# Nanobody substitutions at an interface with ribosomal protein bL9c

The target was large ribosomal subunit protein bL9c from Nemaliophycidae.

Target sequence: MAKKKIQIILNSTQKHLGQSGSVLQVAQGYARNYLFPQKLAEPVTKHRLNYIQHKKTQEDLLNKEKRKVAIDIKSQLEAIYKFSIKRKVSDKNSIFGSVTDKDIVDIISQTTGITLHKPHIEIPPIKTIGLYDICITLVNEVNINLKLQILPETTQ

Starting nanobody, numbered sequentially along the chain: DVQLVESGGGLVQPGGSLRLSCAASGFTPSTANMGWFRQAPGKEREFIGAIDNGLGVIYYAISERGRFTISRDNSKNTLYLQMNSLRPEDTAVYYCAASKKSMPFRKRAEDVDYWGQGTLVTVSS

The predicted pose of the binder on its target:
Amino acid sequence: MAKKKIQIILNSTQKHLGQSGSVLQVAQGYARNYLFPQKLAEPVTKHRLNYIQHKKTQEDLLNKEKRKVAIDIKSQLEAIYKFSIKRKVSDKNSIFGSVTDKDIVDIISQTTGITLHKPHIEIPPIKTIGLYDICITLVNEVNINLKLQILPETTQ
Amino acid sequence: DVQLVESGGGLVQPGGSLRLSCAASGFTPSTANMGWFRQAPGKEREFIGAIDNGLGVIYYAISERGRFTISRDNSKNTLYLQMNSLRPEDTAVYYCAASKKSMPFRKRAEDVDYWGQGTLVTVSS
Repeated sequence: MAKKKIQIILNSTQKHLGQSGSVLQVAQGYARNYLFPQKLAEPVTKHRLNYIQHKKTQEDLLNKEKRKVAIDIKSQLEAIYKFSIKRKVSDKNSIFGSVTDKDIVDIISQTTGITLHKPHIEIPPIKTIGLYDICITLVNEVNINLKLQILPETTQ
Repeated sequence: DVQLVESGGGLVQPGGSLRLSCAASGFTPSTANMGWFRQAPGKEREFIGAIDNGLGVIYYAISERGRFTISRDNSKNTLYLQMNSLRPEDTAVYYCAASKKSMPFRKRAEDVDYWGQGTLVTVSS
């Protein structure tokens, strides 16, 4: 008595089997009596397998392109390294208002011509003039470490 | 087959505004980047700006900061160039450009894979 195996595609992420869209070989009885009736998986066809492989290849290319762009931006920004923003100050060099992601995107755009799209920026609490560390993450594992200098806006 | 069709050019007074459109077809969206160049009489094609397909980062030539805005409508596969505060020196033929090269978008005309026919912008009283 030989146990037959078939290829299946998971319809949803299963902790013990794998991620949604994964192609697995499982025992035929397991698929027919458990996975298919519960719509947890479906049988692989040649057309479906080709489509899934094509989609994965396109996704991989896009991710590589994003990383290349992120690394290039990192190189350009870190070559400048220090960016300066002027703010009105009160007594004891306290600034009015806050420093936001938009302020940082704007100064980078003004300085470099690069306009970042919805970046993740770790900004420390900035309440006074001074020099601060900021970290910009464009994609996983690409972090851009810069200095942000807050200068007084002088009206004479 | 890739086609780029510009529109929106014309005559405008100094200080005026125009929005150029570039309708693109035949692209594989995941691999194509789009941008704008211009060519004034007697000059080489000059990079204005581009948007990458991956991160959506927009690159501008430093000389054009603050006056020109690039945007993209992915549902219509259309690239826009909003030009404000136009000056006579902005008179040129404006070209839509596309590249299949990996990022960053190449800022040189020789790195462009596809060009539109161009649209004339004249800034004059």

All structures and binding outcomes below were predicted computationally, and none was measured.

(1) Introducing p.Leu55Ile and p.Tyr59Arg into the starting nanobody was predicted to weaken binding greatly. In CDR2, Leu55 had rested against target Lys66, Val69 and Ala70, and Tyr59 against target Ile114. The variant could not be placed reliably on the target. Altered branching at 55 or a charge at 59 may have disturbed this largely nonpolar packing.

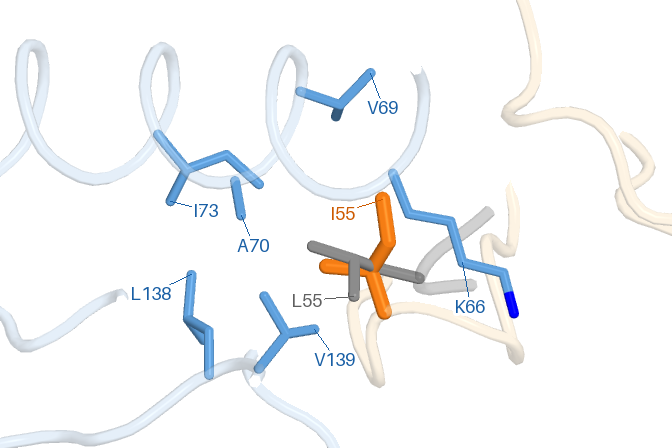
The p.Leu55Ile site with target Lys66, Val69 and Ala70, showing the old side chain in gray, the new one in orange and target residues in blue. Throughout, dashed lines are the polar contacts of just the one model drawn; only those that persist from model to model count as bonds in the text.

(2) With p.Leu55Ile and p.Met103Val, computed binding went down sharply. Met103, in CDR3, had only grazed target Lys68 and Val69, and no dependable complex emerged for the variant. Both new residues branch close to the backbone and may have reached the target helix less well.

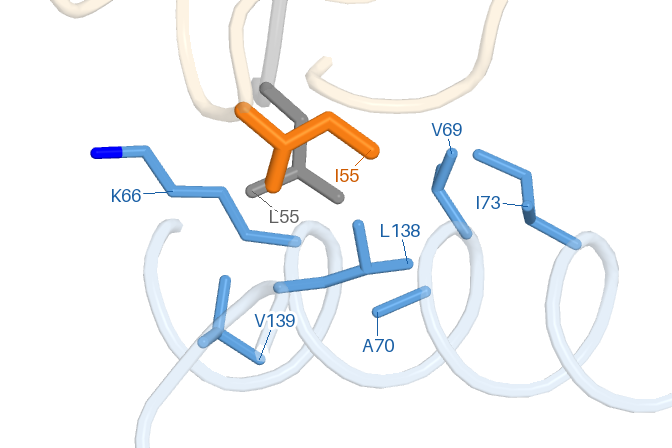
The p.Leu55Ile site beside target Lys66, Val69, Ala70 and Ile73.

(3) The design carrying p.Ser102Lys and p.Met103Arg was predicted to bind worse. Ser102 had lightly contacted target Glu65 and Lys68, and Met103 also lay near that lysine. Added positive charge could have been repelled there, although the variant's position was too uncertain to confirm this.

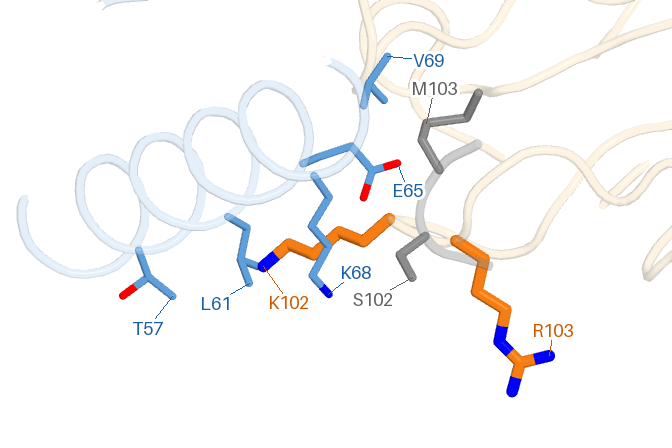
Substitutions p.Ser102Lys and p.Met103Arg, overlaid on the earlier design's pose, near target Glu65, Lys68 and Val69.

(4) Combining p.Gly56Leu with p.Met103Ile lowered computed binding greatly, leaving the starting nanobody as the current lead. Gly56, in CDR2, had just brushed target His117. The new contacts could not be assigned, but lost glycine flexibility or a shorter reach at 103 was a plausible cause.

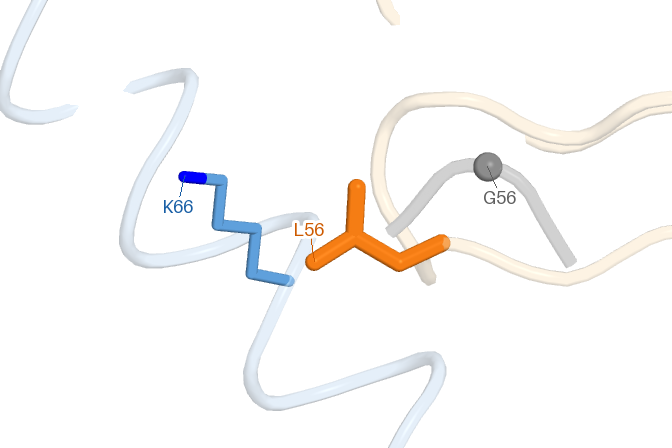
Substitution p.Gly56Leu, overlaid on the earlier design's pose, with target Lys66.

(5) The pair p.Asn33Gln and p.Asp52Asn was predicted to strengthen binding greatly, and this design became the current lead. Residue 33, in CDR1, had no stable target contact in either form, while Asn52 in CDR2 lay against target Val69 as aspartate had. Elsewhere, nanobody Thr31 gained packing against target Glu65, and nanobody Met103 against target Asp72. A neutral amide is probably easier than a carboxylate to bury beside valine, although the two substitutions were not tested separately.

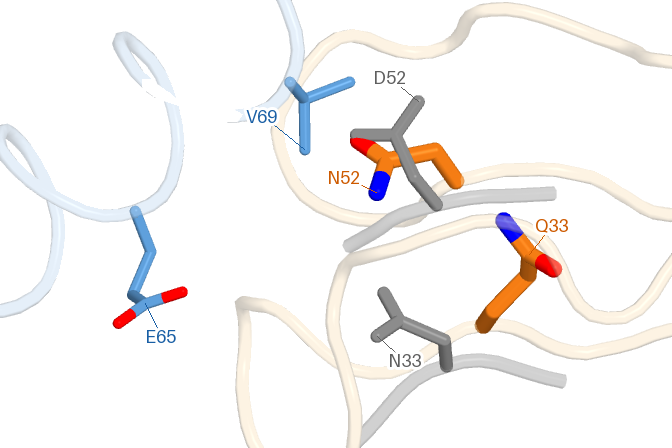
Substitutions p.Asp52Asn and p.Asn33Gln with target Glu65 and Val69.

(6) Against the new lead, p.Leu55Thr with p.Ser102Asp sent computed binding far down. Ser102 had hydrogen-bonded to target Glu65, so aspartate may have brought like charges together. Threonine also offered less nonpolar surface than leucine to the patch around target Val69. No reliable arrangement was obtained to check either explanation.

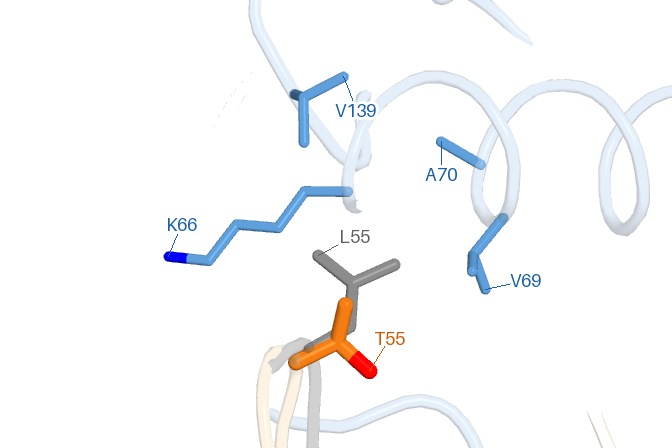
Substitution p.Leu55Thr, overlaid on the earlier design's pose, with target Lys66, Val69 and Ala70.

(7) A design with p.Asn52Phe and p.Leu55Gln was predicted to bind much worse. Both original residues had leaned on target Val69, and the variant's placement was unresolved. A phenyl ring may have crowded position 52, while glutamine would have put a polar group on a mostly hydrophobic surface.

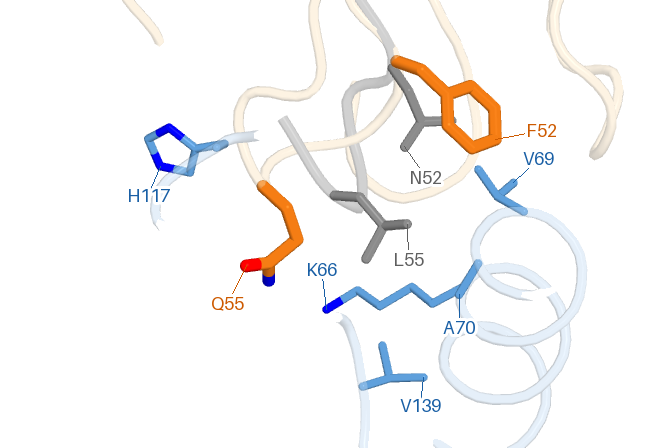
Substitutions p.Asn52Phe and p.Leu55Gln, overlaid on the earlier design's pose, near target Lys66, Val69 and Ala70.

(8) Computed binding went down with p.Gly54Pro and p.Gly56Leu. The glycines had made only glancing contacts, whereas Pro54 packed against target Leu62 and Lys66, and Leu56 against target His117. Nanobody Arg106 gained a salt bridge to target Asp72, while nanobody Thr31 lost its contact with target Glu65. These mostly added contacts did not explain the decline; replacing both glycines may have strained CDR2.

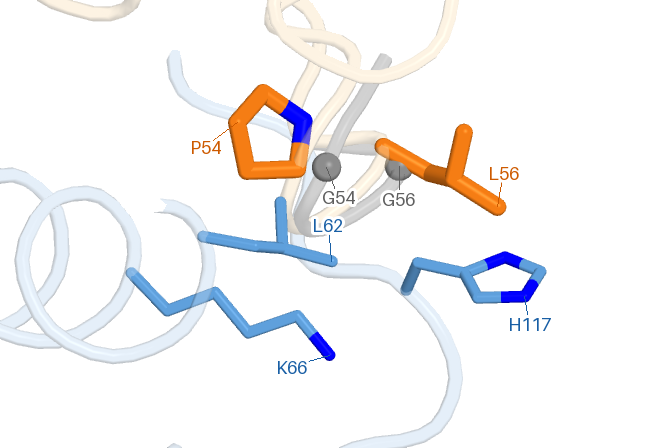
Substitutions p.Gly54Pro and p.Gly56Leu with target Leu62, Lys66 and His117.

(9) Together, p.Leu55Met and p.Ile58Gln were predicted to weaken binding severely. Ile58 had formed a backbone-to-backbone hydrogen bond with target Thr115, and the variant gave no trustworthy complex. That bond needs no particular side chain, but isoleucine may have favored the extended conformation presenting it. Methionine, though hydrophobic, may also have fitted the target helix less snugly than leucine.

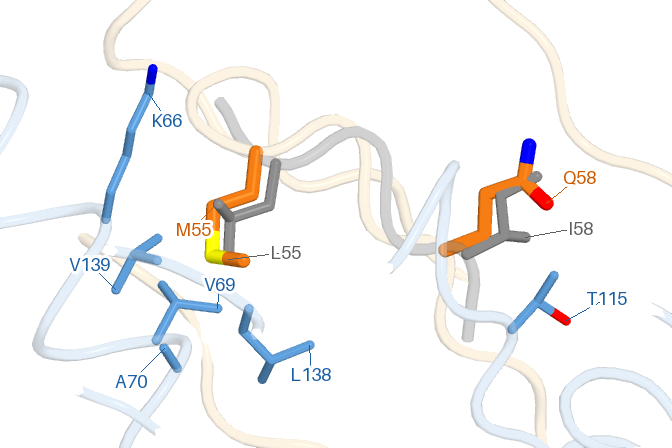
Substitutions p.Leu55Met and p.Ile58Gln with target Lys66, Val69, Ala70 and Thr115.

(10) With p.Ser30Gly and p.Arg106Asn, computed binding fell steeply. Ser30 had skimmed target Leu62, and Arg106 in CDR3 had hydrogen-bonded to target Gln76; neither replacement kept a stable contact. Nanobody Thr31 and Ile62 also lost their packing against target Glu65 and Thr112, respectively. Asparagine was probably too short to stand in for arginine, though a more flexible CDR1 could have contributed.

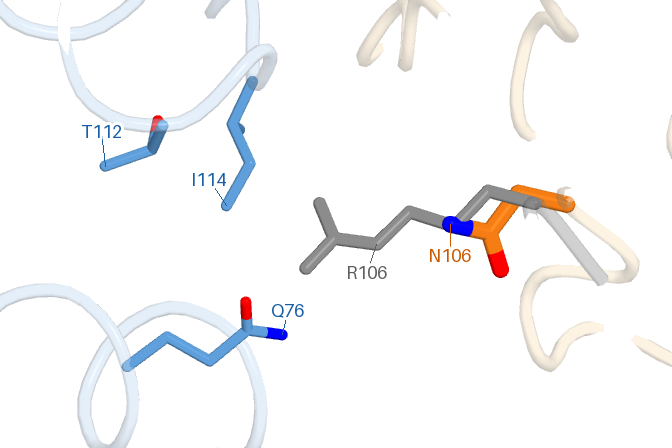
The p.Arg106Asn site with target Gln76, Thr112 and Ile114.

(11) The design bearing p.Val57Met and p.Tyr59His was predicted to bind far worse. Val57 had sat against target Ile73, and Tyr59 against target Ile114. The variant's contacts were uncertain, but a longer chain at 57 and a smaller, more polar ring at 59 may have matched these isoleucines poorly.

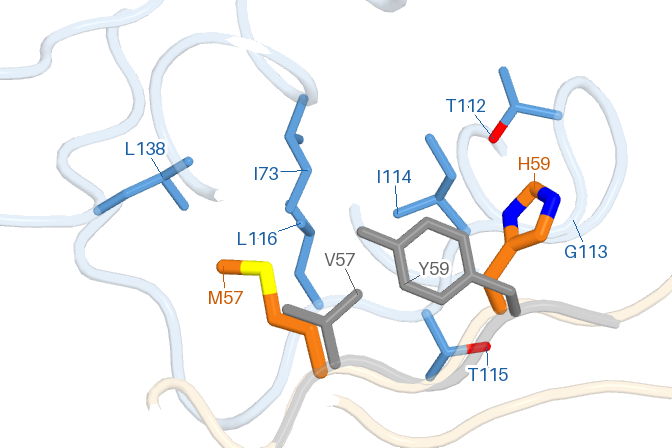
Substitutions p.Val57Met and p.Tyr59His with target Ile73, Ile114 and Leu116.

(12) Pairing p.Ile58Val with p.Arg106Ser produced a large drop in computed binding. The lead had used these positions for hydrogen bonds to target Thr115 and Gln76, and the variant could not be positioned with confidence. Since valine preserves isoleucine's branching, the loss of arginine's reach seemed the likelier cause, in line with design 10.

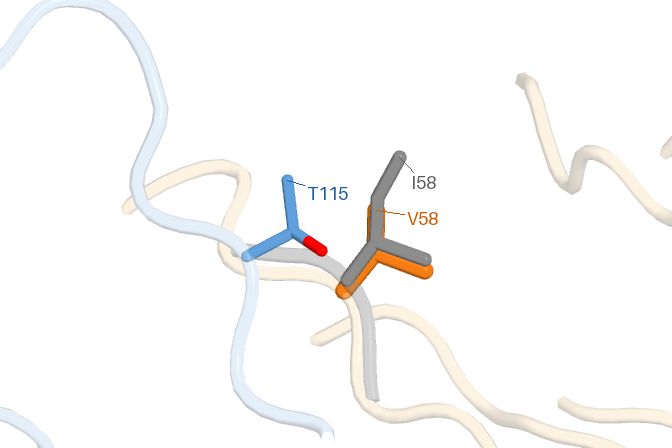
The p.Ile58Val site with target Thr115.

(13) Substitutions p.Ser30Gly and p.Val57Ala were predicted to weaken binding greatly. Ser30 had been marginal to the interface, whereas Val57 had covered target Ile73. Alanine may have left a gap there, although no reliable complex showed this and p.Ser30Gly had also accompanied the loss in design 10.

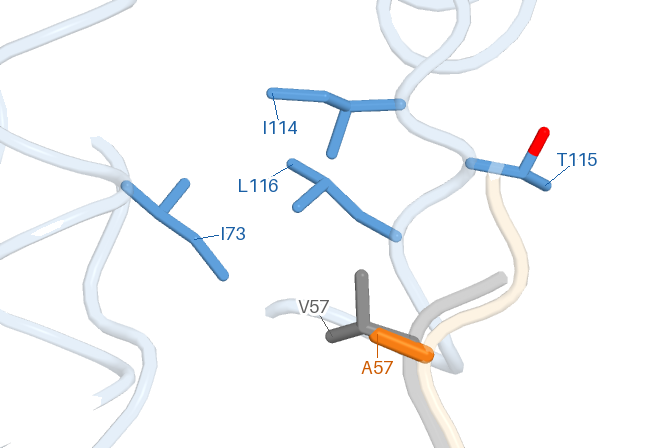
Substitution p.Val57Ala, overlaid on the earlier design's pose, with target Ile73, Ile114 and Leu116.

(14) Computed binding went up with p.Pro29Ser and p.Gly54Leu, and both were carried into the current lead. Residue 29 made no persistent target contact before or after. Where Gly54 had only brushed target Lys66, Leu54 lay against both Glu65 and Lys66, while nanobody Thr31 lost its packing on that glutamate. Leucine may have covered the aliphatic stems of these charged residues, but an indirect effect of removing the CDR1 proline was not excluded.

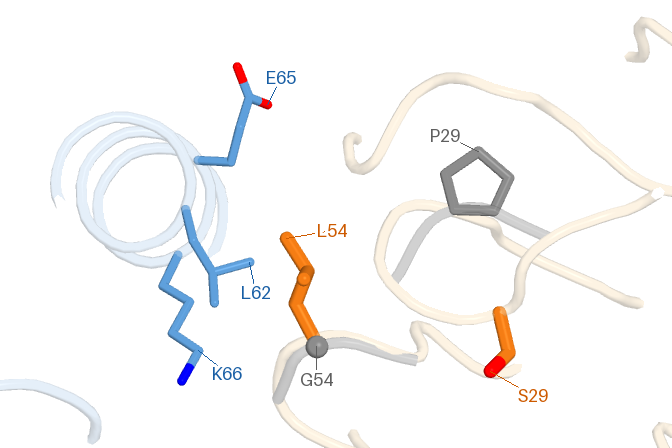
Substitutions p.Gly54Leu and p.Pro29Ser with target Leu62, Glu65 and Lys66.

(15) The design adding p.Thr31Ile and p.Gln33Asn was predicted to bind better and became the current lead. Neither CDR1 position held a stable target contact before or after, so direct contacts did not explain the gain. Nanobody Pro104 gained packing against target Val69, perhaps through an adjustment of the neighboring loops. The return to Asn33 suggested that glutamine had not been essential in design 5.

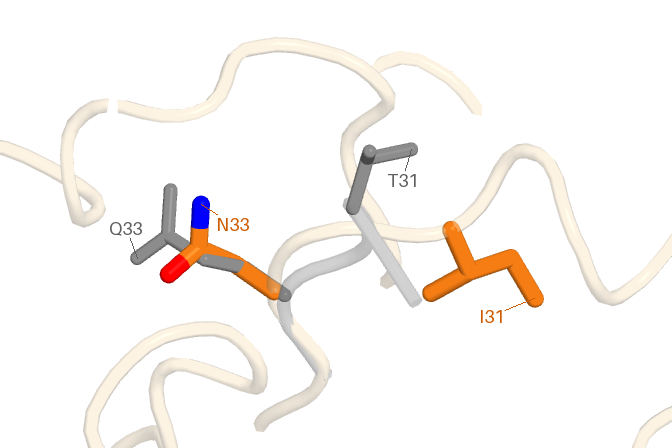
Substitutions p.Thr31Ile and p.Gln33Asn, with the old nanobody overlaid on the new pose and no target residue close enough to draw.

(16) Introducing p.Met103Phe and p.Pro104Val lowered computed binding. Met103 had spanned target Lys68, Val69 and Asp72, but Phe103 retained only Lys68, and Val104 lost the proline's contact with target Val69. New packing of nanobody Asn52 on target Val69 and nanobody Leu54 on target Lys66 did not compensate. A flexible methionine beside a rigid proline may have followed the helix surface more closely.

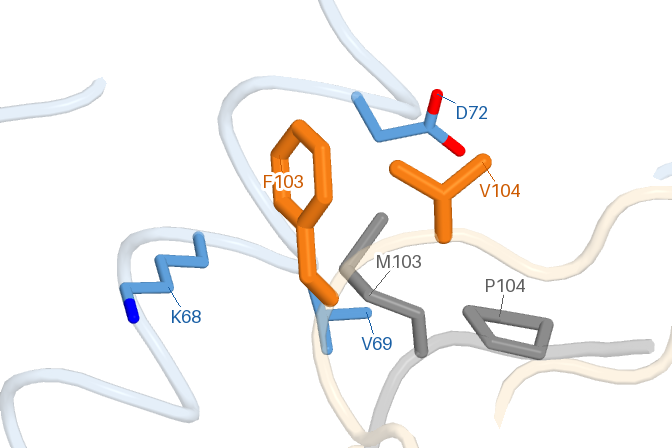
Substitutions p.Met103Phe and p.Pro104Val with target Lys68, Val69 and Asp72.

(17) The combination of p.Asn52Asp and p.Arg106Lys was predicted to weaken binding. In the current lead, Arg106 formed a salt bridge with target Asp72; Lys106 kept the charge but no stable contact. Residue 52 touched target Val69 only lightly in either form, and nanobody Leu54 gained packing against target Lys66. Losing the guanidinium group, restoring a negative charge at 52, or both could have caused the decline.

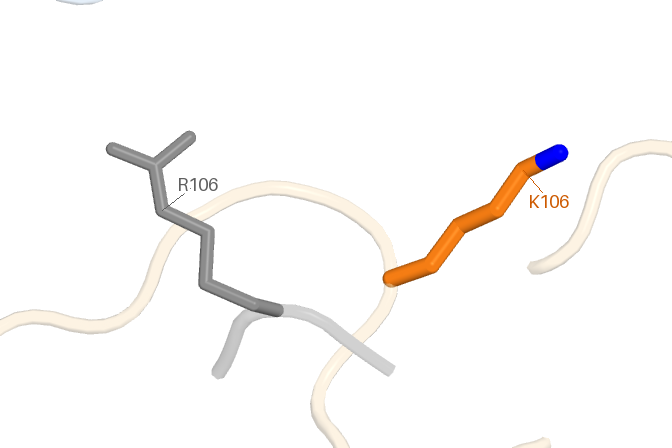
The p.Arg106Lys site, with the old nanobody overlaid on the new pose and no target residue near enough to draw.

Design 15 was the best overall and was predicted to bind far better than the start, with a confidently modelled interface. Its net substitutions were p.Pro29Ser, p.Thr31Ile, p.Asp52Asn and p.Gly54Leu.

Final sequence: DVQLVESGGGLVQPGGSLRLSCAASGFTSSIANMGWFRQAPGKEREFIGAINNLLGVIYYAISERGRFTISRDNSKNTLYLQMNSLRPEDTAVYYCAASKKSMPFRKRAEDVDYWGQGTLVTVSS

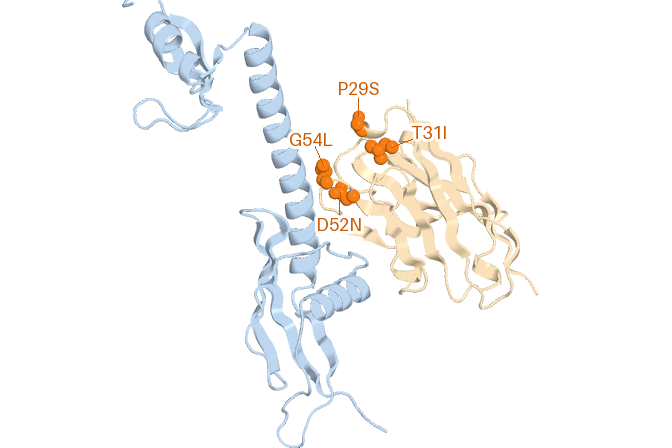
The whole final complex, with the target in pale blue, the nanobody in pale orange and side chains differing from the start as orange spheres.

The predictions favored a largely hydrophobic CDR2 face: Leu54 against target Glu65, Leu55 against target Lys66, Val69 and Ala70, Val57 against target Ile73 and Leu116, and Tyr59 against target Ile73 and Ile114. Along the target loop, nanobody Ile58 and framework Tyr60 made backbone hydrogen bonds to Thr115 and Gly113, and framework Ile62 met Thr112. Neutral asparagine was favored at nanobody position 52. In CDR3, the preferred side chains were a small hydrogen-bonding Ser102 for target Glu65, nonpolar Met103 and Pro104 around target Val69, and a long, basic Arg106 for target Asp72.

The predictions argued against replacing nanobody Leu55, even conservatively, putting leucine at 56, resizing Val57, altering Ile58 or Tyr59, adding charge at 52, 102 or 103, and shortening Arg106. Because every design changed two residues at once, each single-position preference remained an inference.